Minibinder mutations against a Mycobacteriales tautomerase family protein

A proline near the start of a helix is the landmark of this site, with a leucine beside it and charged side chains close by. The target is a tautomerase family protein from Mycobacteriales, possibly a single domain of it, and the binder is a 90-residue miniprotein. All structures and outcomes here are model predictions, and none has been measured at the bench.

Target sequence: MPFLHIRTSAGAFSDSAVDTLVARLTEASWRAESIPDTPQARLKAVAFHDEIPPGRTYCGGLKADELVALVLVDFTVGEGVLDPVRRDRFAADLERAARDTATDLGGRRLVTSVTFDEVPDGRWGRGGRIIRLPEMAAAAGFEHLREIAER

Starting binder: GKIKLFRIRNRILLEAELEENFYIILYVSGDDVYVYIVRDGEAFEVAQTSLKDYNLEEMMKQVKERYKENIELIMEELKELDKYLKKILQ

Predicted structure:
């Protein structure tokens, strides 16, 4: 069940570009977790977006709003649901989506960053309940984690 | 039906299908053991104990207190999941 916090630098993305960026990152998150092609499973991928105001970006301790444009993603996920290949793919998808959707970099260097925040089993509350692997798997399938055992 | 296995680090999830869209799960997470009933994509915890104190009879008792439908079939499959878990932990 993906949960994305997406932050973008002011002026780099128009409102419609943000909508497109969020849609593409949501799709990338479905691929990362192998979310089934059902409305119910896909709707559980939640994202929210913040804009980084002018004057709030620093590089090397110095103001850098005129030098870089950021796209920052915190990807919250259940412990062990992702593997290295899936993380690599999402990072690449993020870079491509940001480059394709940016409205005006104004000579700034685009810098994308994603962190994968794995939540230990029993430490994630959603909808007033603690969710564990069985709840997540029932909702999301997680076909990439399945093995078939014989009786 | 077949038993399906998920292994993620120190977690073990065993599931057995009872009917279409109706599963029982035996789940080990760290030092805890759970039983879930899944219907139509929604999972319900119906038993819990520590791995140290894990006992099939106690788990069956807890399930019977919390879930009444198809209890004979549920108990049969829970016994099979218990057997499989014991093979894994060997």
């Amino acid at each position: 069940m993906p949960f994305l916090h997406i932050r973008t630098s002011a002026g780099a993305f128009s409102d419609s570009a943000v909508d497109t960026l969020v849609a593409r990152l949501t799709e990338a998150s479905w691929r990362a977790e192998s979310i089934p092609d059902t409305p119910q499973a896909r709707l559980k991928a939640v994202a929210f977006h913040d804009e980084i105001p002018p004057g709030r970006t620093y590089c090397g301790g110095l103001k850098a709003d005129e030098l870089v444009a950021l796209v920052l993603v915190d990807f919250t996920v259940g412990e062990g649901v992702l593997d290295p290949v899936r993380r690599d793919r999402f990072a690449a998808d993020l870079e491509r989506a940001a480059r394709d959707t940016a409205t005006d970099l104004g000579g700034r260097r685009l810098v994308t960053s994603v962190t994968f925040d794995e939540v230990p089993d029993g430490r994630w509350g959603r909808g007033g309940r603690i969710i564990r692997l069985p709840e997540m798997a029932a909702a999301a399938g997680f076909e990439h984690l399945r093995e078939i055992a014989e009786r | 039906g077949k038993i399906k296995l998920f292994r993620i680090r120190n977690r073990i999830l065993l599931e057995a299908e009872l009917e279409e869209n109706f599963y029982i799960i035996l789940y080990v997470s760290g030092d805890d053991v759970y039983v879930y009933i899944v219907r139509d994509g929604e999972a319900f915890e119906v038993a819990q104990t520590s791995l140290k104190d894990y006992n099939l009879e106690e788990m069956m008792k807890q399930v019977k207190e919390r879930y009444k439908e198809n209890i004979e079939l549920i108990m049969e499959e829970l016994k099979e999941l218990d057997k499989y878990l014991k093979k894994i932990l060997q």

The starting binder lays its sheet across that proline, target P134, and reaches the target loops bearing E79 and D121. Each mutant is built on the reference, meaning the best design so far, and compared with it. Mutations are always in the binder.

The first mutant combines Y36M and E42D. Binder Y36, in strand 4, rests on target P134 and E135 and hydrogen-bonds to E135, while E42 in strand 5 has no stable partner. The pair comes out behind in the prediction and is dropped. Methionine keeps only the P134 contact, and D42 is as unengaged as E42. Losing the tyrosine's hold on E135 is the likelier cost.

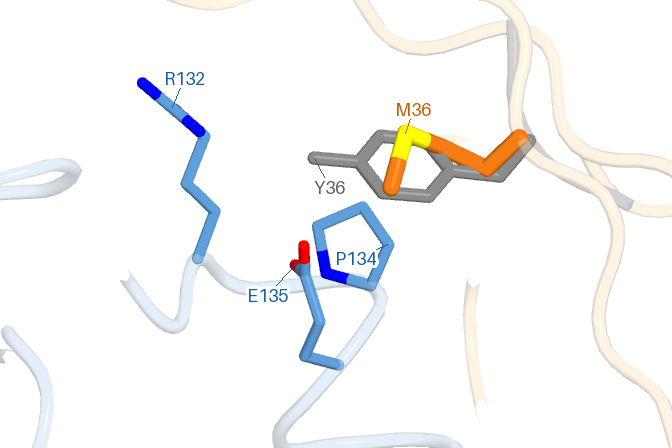
Y36M near target R132, P134 and E135, with the old side chain in gray, the new one in orange and target residues in blue. Throughout, dashed lines are the polar contacts of just the one model drawn; the description keeps to bonds found in a majority of the models.

A43V enlarges a strand 5 alanine lying against target E135, and E80Y replaces a helix 2 glutamate lying against target R151. Predicted binding is reduced, so the reference stands. Both new residues keep the same partners, but binder Y36 loses its hydrogen bond to E135. The branched valine may disturb that corner.

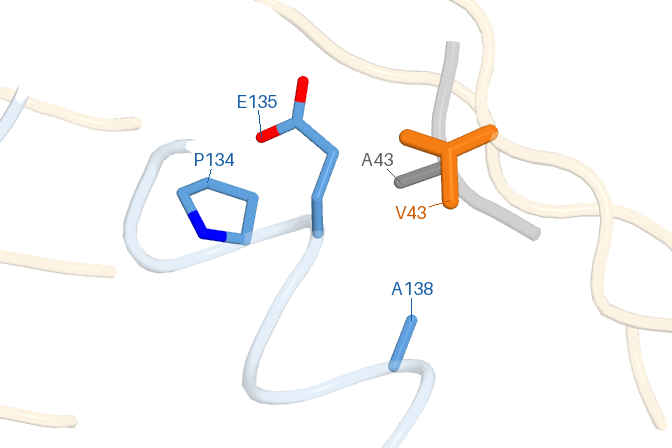
A43V with target P134, E135 and A138.

I25V trims a strand 3 contact with target P134, and E45M removes a strand 5 salt bridge to target R132. Together they are predicted to be beneficial, and both enter the reference. Valine still meets P134, whereas methionine only grazes R132. Elsewhere, binder F6 picks up target L133 and F142, and binder K4 trades an unfavorable approach to target R146 for a salt bridge with E143. The gain may come from this resettling of strand 1.

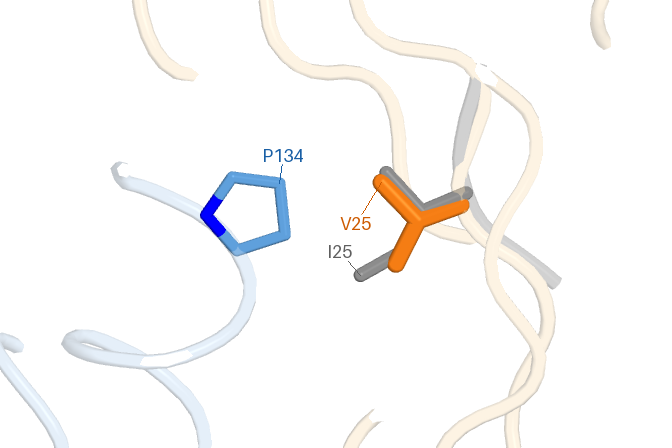
I25V with target P134.

Next come R11M and G41R. Binder R11, in strand 2, forms a salt bridge with target D121 and a hydrogen bond to the E79 backbone; G41, in a loop, hardly reaches target A138 and A139. This mutant comes out ahead in the prediction and becomes the reference. The pose shifts, and the binder's N-terminus gives up contacts with target A149 and R151. M11 still lies against E79 and D121, while R41 hydrogen-bonds to the backbone of A139 and A140. Arginine suits the free carbonyls at a helix end, so this new anchor may outweigh the lost salt bridge.

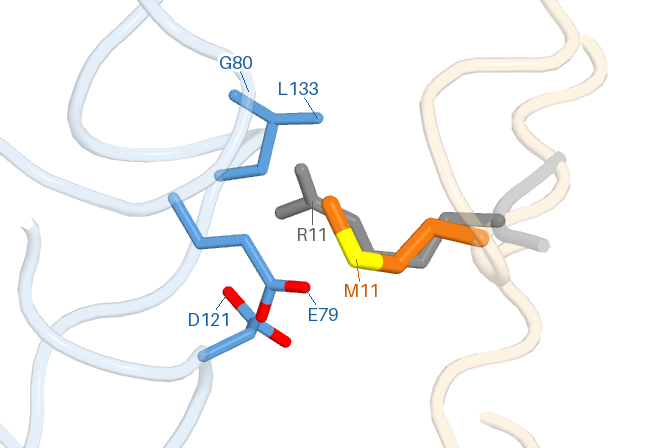
R11M with target E79, G80, D121 and L133.

Y34W alters a strand 4 tyrosine that leans on target R132 and hydrogen-bonds to it, and A43P alters the alanine against target E135. The combination is expected to hurt and is not kept. In a shifted pose, tryptophan touches R132 without the hydrogen bond, and proline touches E135 and A138. The missing hydroxyl could be responsible, as could proline's poor fit in a strand.

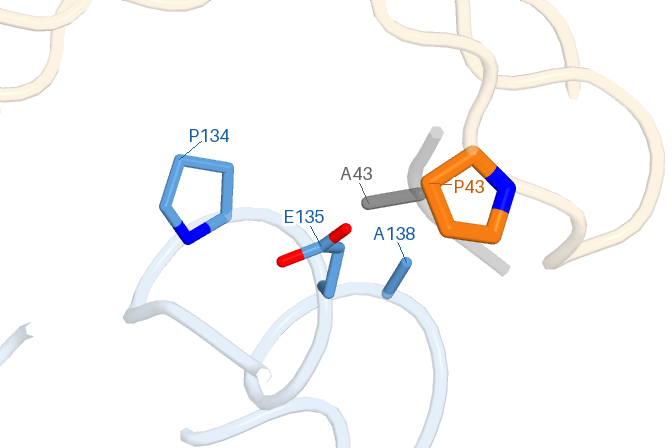
A43P with target P134, E135 and A138.

In the M11K and A43S mutant, the outgoing methionine lies on target E79 and D121, and the alanine on E135. Predicted binding is sharply reduced, leaving the reference unchanged. Lysine makes a salt bridge with E79 and touches D121 and L133, and serine stays on E135. However, the pose moves, and binder I8 loses target L133. A charge beside that leucine may be costly, though the contacts do not fully explain so large a drop.

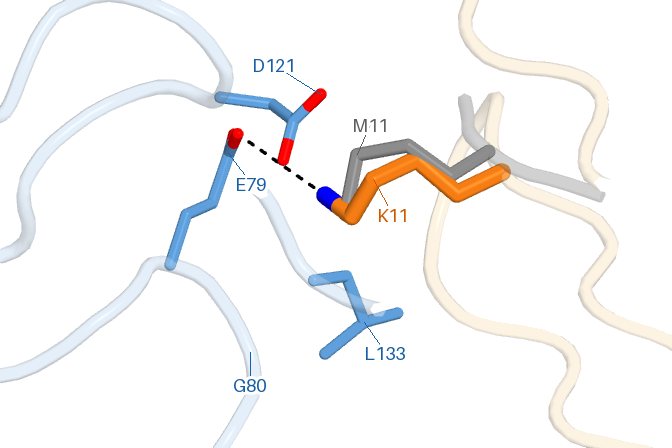
M11K with target E79, G80, D121 and L133.

K4I, R9V and Y27V are tried together. Binder K4 in strand 1 is again near the like charge of target R146. Loop residue R9 touches target G80 and pairs with E118, close to R87. Y27 in strand 3 hydrogen-bonds to target D121 and spreads over R132, L133 and P134. The mutant comes out far behind in the prediction and is discarded. I4 now rests on R146 and V9 on E79, but V27 scarcely reaches P134. Losing both the central ring and the E118 salt bridge probably overwhelms any relief from repulsion.

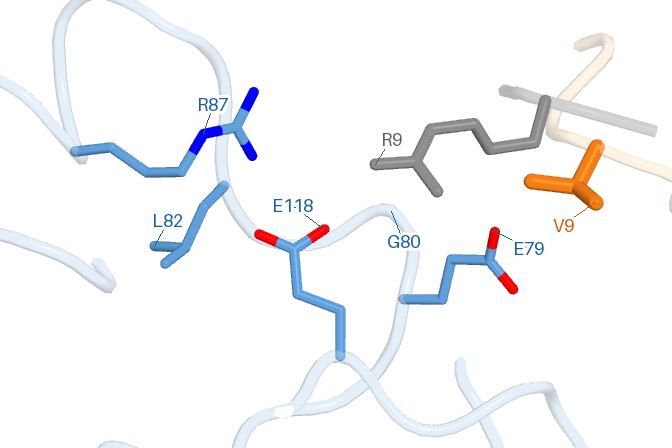
R9V with target E79, G80, L82, R87 and E118.

L13H changes a strand 2 leucine that contacts target P134 and F142, and R41L changes the arginine bonded to the backbone of target A139 and A140. The pair is predicted to be deleterious and is not carried forward. The pose shifts, histidine retains only P134, and L41 merely brushes A138 and A139. Leucine's side chain cannot donate hydrogen bonds, and histidine is rather polar for this patch, so either could contribute.

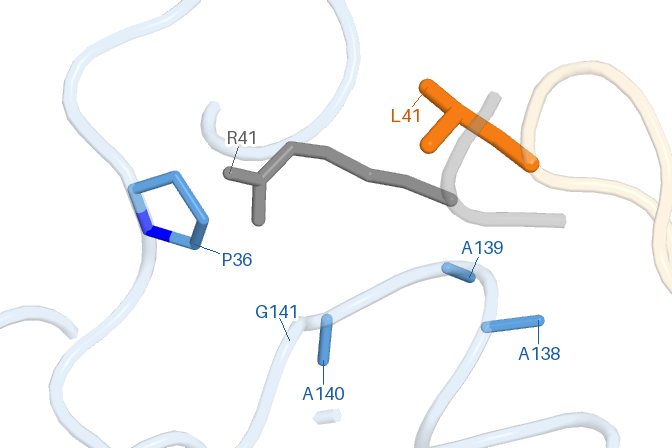
R41L with target P36, A138, A139, A140 and G141.

R9K swaps the arginine paired with target E118, while A43D replaces the alanine on target E135. These mutations are expected to hurt badly, and the reference stays. In the altered pose, lysine pairs with E79 instead of E118. Aspartate gains a salt bridge to target R129 but sits against the like charge of E135. That repulsion and lysine's shorter reach are both plausible causes.

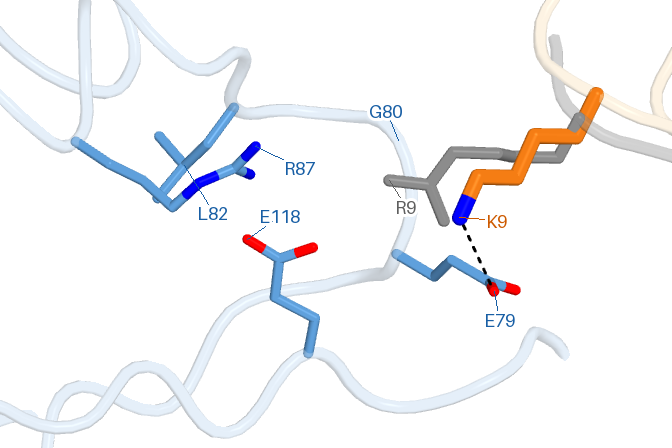
R9K with target E79, G80, L82, R87 and E118.

Another mutant joins L13S, Y27R and A43H. Binder L13 contacts target P134 and F142, Y27 spans D121 and R132 through P134, and A43 meets E135. It falls far behind in the prediction and is set aside. The model cannot place this binder reliably, so no new contacts can be read. Stripping a leucine and an aromatic ring from around P134 may undo the center of the interface.

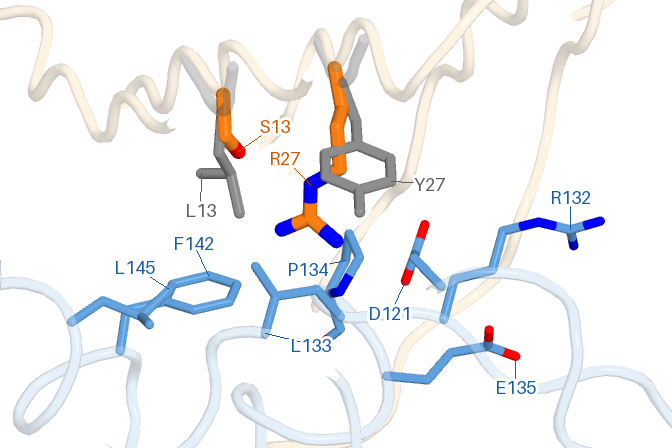
Y27R and L13S laid onto the reference pose, with target D121, R132, L133, P134, E135, F142 and L145.

F6Y, E15L and L73E follow. Binder F6 in strand 1 lies on target L145 and R146, E15 in strand 2 now lies on target F142, and L73 in helix 2 has no lasting target contact. Predicted binding is improved, and all three pass into the reference. Tyrosine keeps the old contacts and extends to A149, leucine stays on F142, and E73 remains unengaged. Binder R9 also gains a salt bridge with target E79. A nonpolar partner for F142 and the longer reach of Y6 are reasonable explanations, but neither is tested alone.

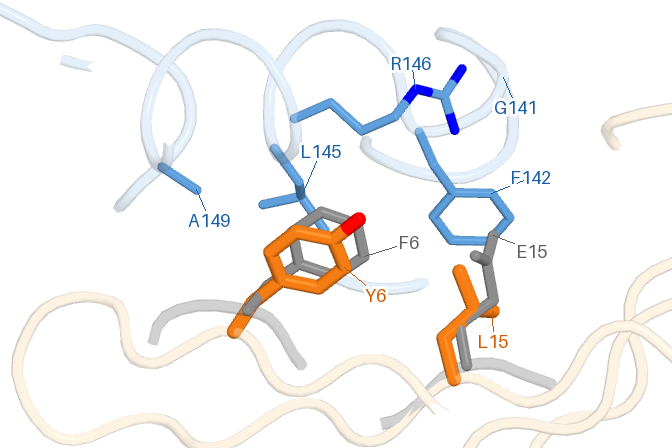
F6Y and E15L with target G141, F142, L145, R146 and A149.

R9G removes the arginine that pairs with target E79 and E118, and M11R replaces the methionine lying on E79, D121 and L133. This mutant comes out behind in the prediction and is not adopted. Glycine makes no stable contact. R11 recovers its original bonds to D121 and the E79 backbone but does not touch L133. An arginine at position 11 apparently cannot make up for losing the one at position 9.

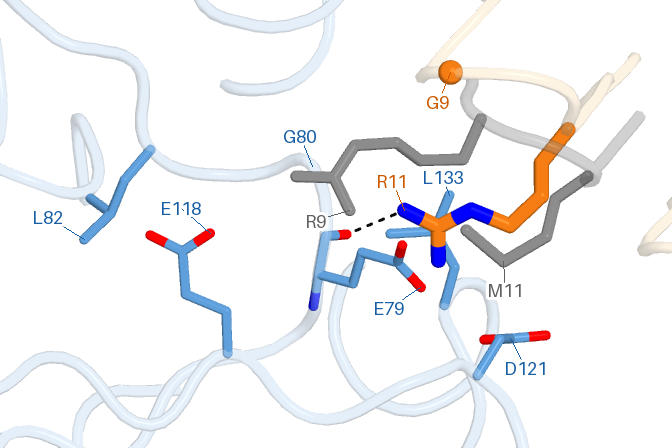
M11R and R9G with target E79, G80, L82, E118, D121 and L133.

L13S is then paired with S29F. Binder L13 now contacts target P134 and L145, and S29 in strand 3 hydrogen-bonds to target D121. The predicted effect is strongly deleterious, so neither is kept. As with the earlier L13S mutant, no dependable pose emerges. Serine may leave the nonpolar patch uncovered, and phenylalanine may crowd D121 while offering it no hydrogen bond.

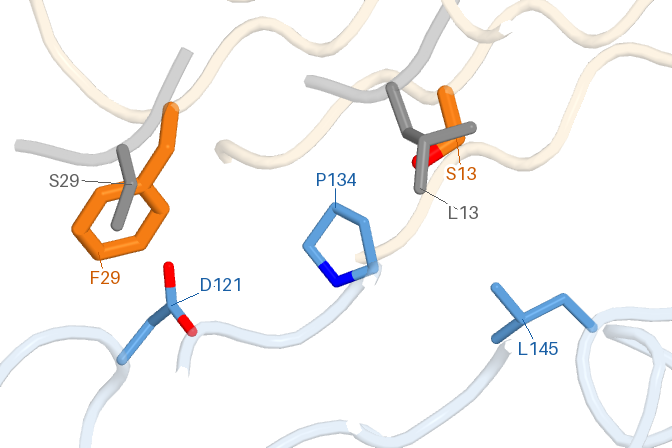
S29F and L13S with target D121, P134 and L145.

R41M and E42G change adjacent residues. Binder R41 touches target P36, A138 and A139 and bonds to the A139 backbone, and E42 by now forms a salt bridge with target K44. Predicted binding drops steeply, and the reference holds. Methionine finds no stable partner, and glycine only skims target R129 and E135. The turn seems to depend on its polar anchors, in keeping with the R41L mutant.

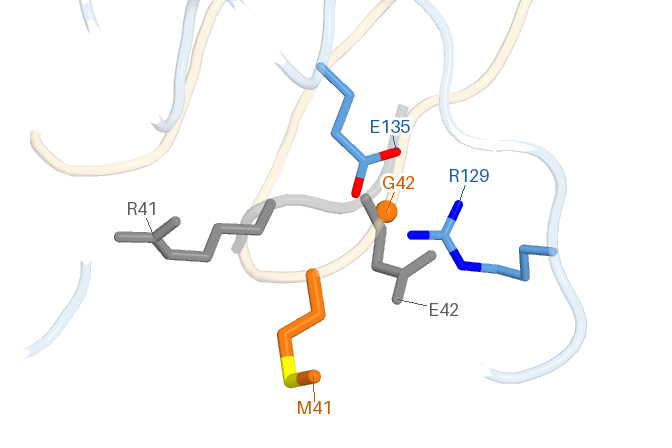
R41M and E42G, with the old binder laid onto the new pose and target R129 and E135 drawn.

Y6E replaces the tyrosine covering target L145, R146 and A149, and Y34W replaces the one hydrogen-bonded to target R132. The pair is expected to hurt and is left out. Glutamate touches only R146, without a salt bridge, and tryptophan again contacts R132 without a hydrogen bond. The binder E42 to target K44 salt bridge also goes. Reduced nonpolar cover and the missing Y34 hydroxyl may both count.

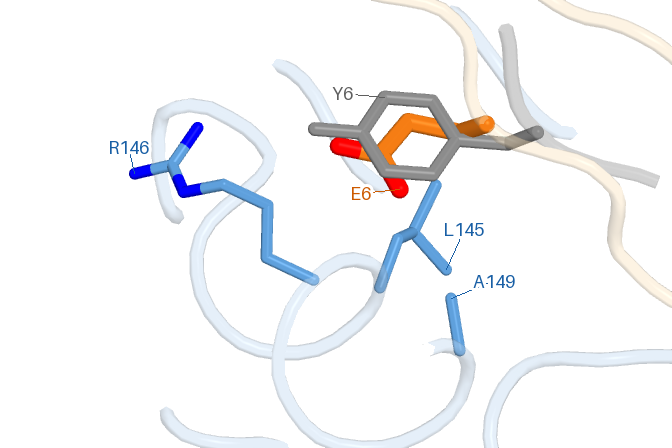
Y6E with target L145, R146 and A149.

The best design overall is the reference produced by F6Y, E15L and L73E, which also carries I25V, E45M, R11M and G41R. It comes out far ahead of the starting binder in the prediction, and its interface is modelled with confidence.

Final binder: GKIKLYRIRNMILLLAELEENFYIVLYVSGDDVYVYIVRDREAFMVAQTSLKDYNLEEMMKQVKERYKENIEEIMEELKELDKYLKKILQ

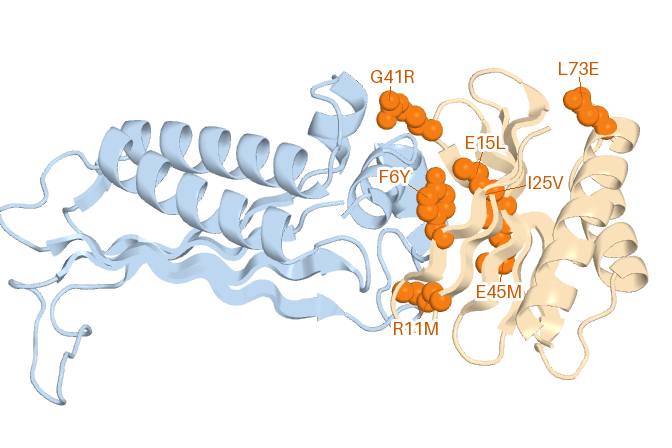
The whole final complex, with the target in pale blue, the binder in pale orange and side chains that differ from the start as orange spheres.

The predictions favor a nonpolar center with polar anchors around it, though every mutant changes several positions and individual assignments remain inferences. Target L133, P134, F142 and L145 are best covered by nonpolar or aromatic binder residues: Y6, I8, M11, L13, L15, Y23, Y27, Y36 and V38. Around them, the favored design offers hydroxyls at binder positions 27 and 29 to target D121, and a tyrosine at 34 to target R132. It places arginine at 9 for target E79 and E118, arginine at 41 for the target A139 backbone, and glutamate at 42 for target K44.

The predictions argue against polar residues at binder position 13, loss of the aromatic rings at 6, 27 or 36, tryptophan at 34, and replacement of either anchoring arginine. Alanine is the safest choice at 43, beside target E135, since every mutant altering it comes out behind. A salt bridge alone is a poor guide: those at binder positions 11 and 45 are given up as predicted binding improves, and mutants with new ones at 11 or 43 fall well behind.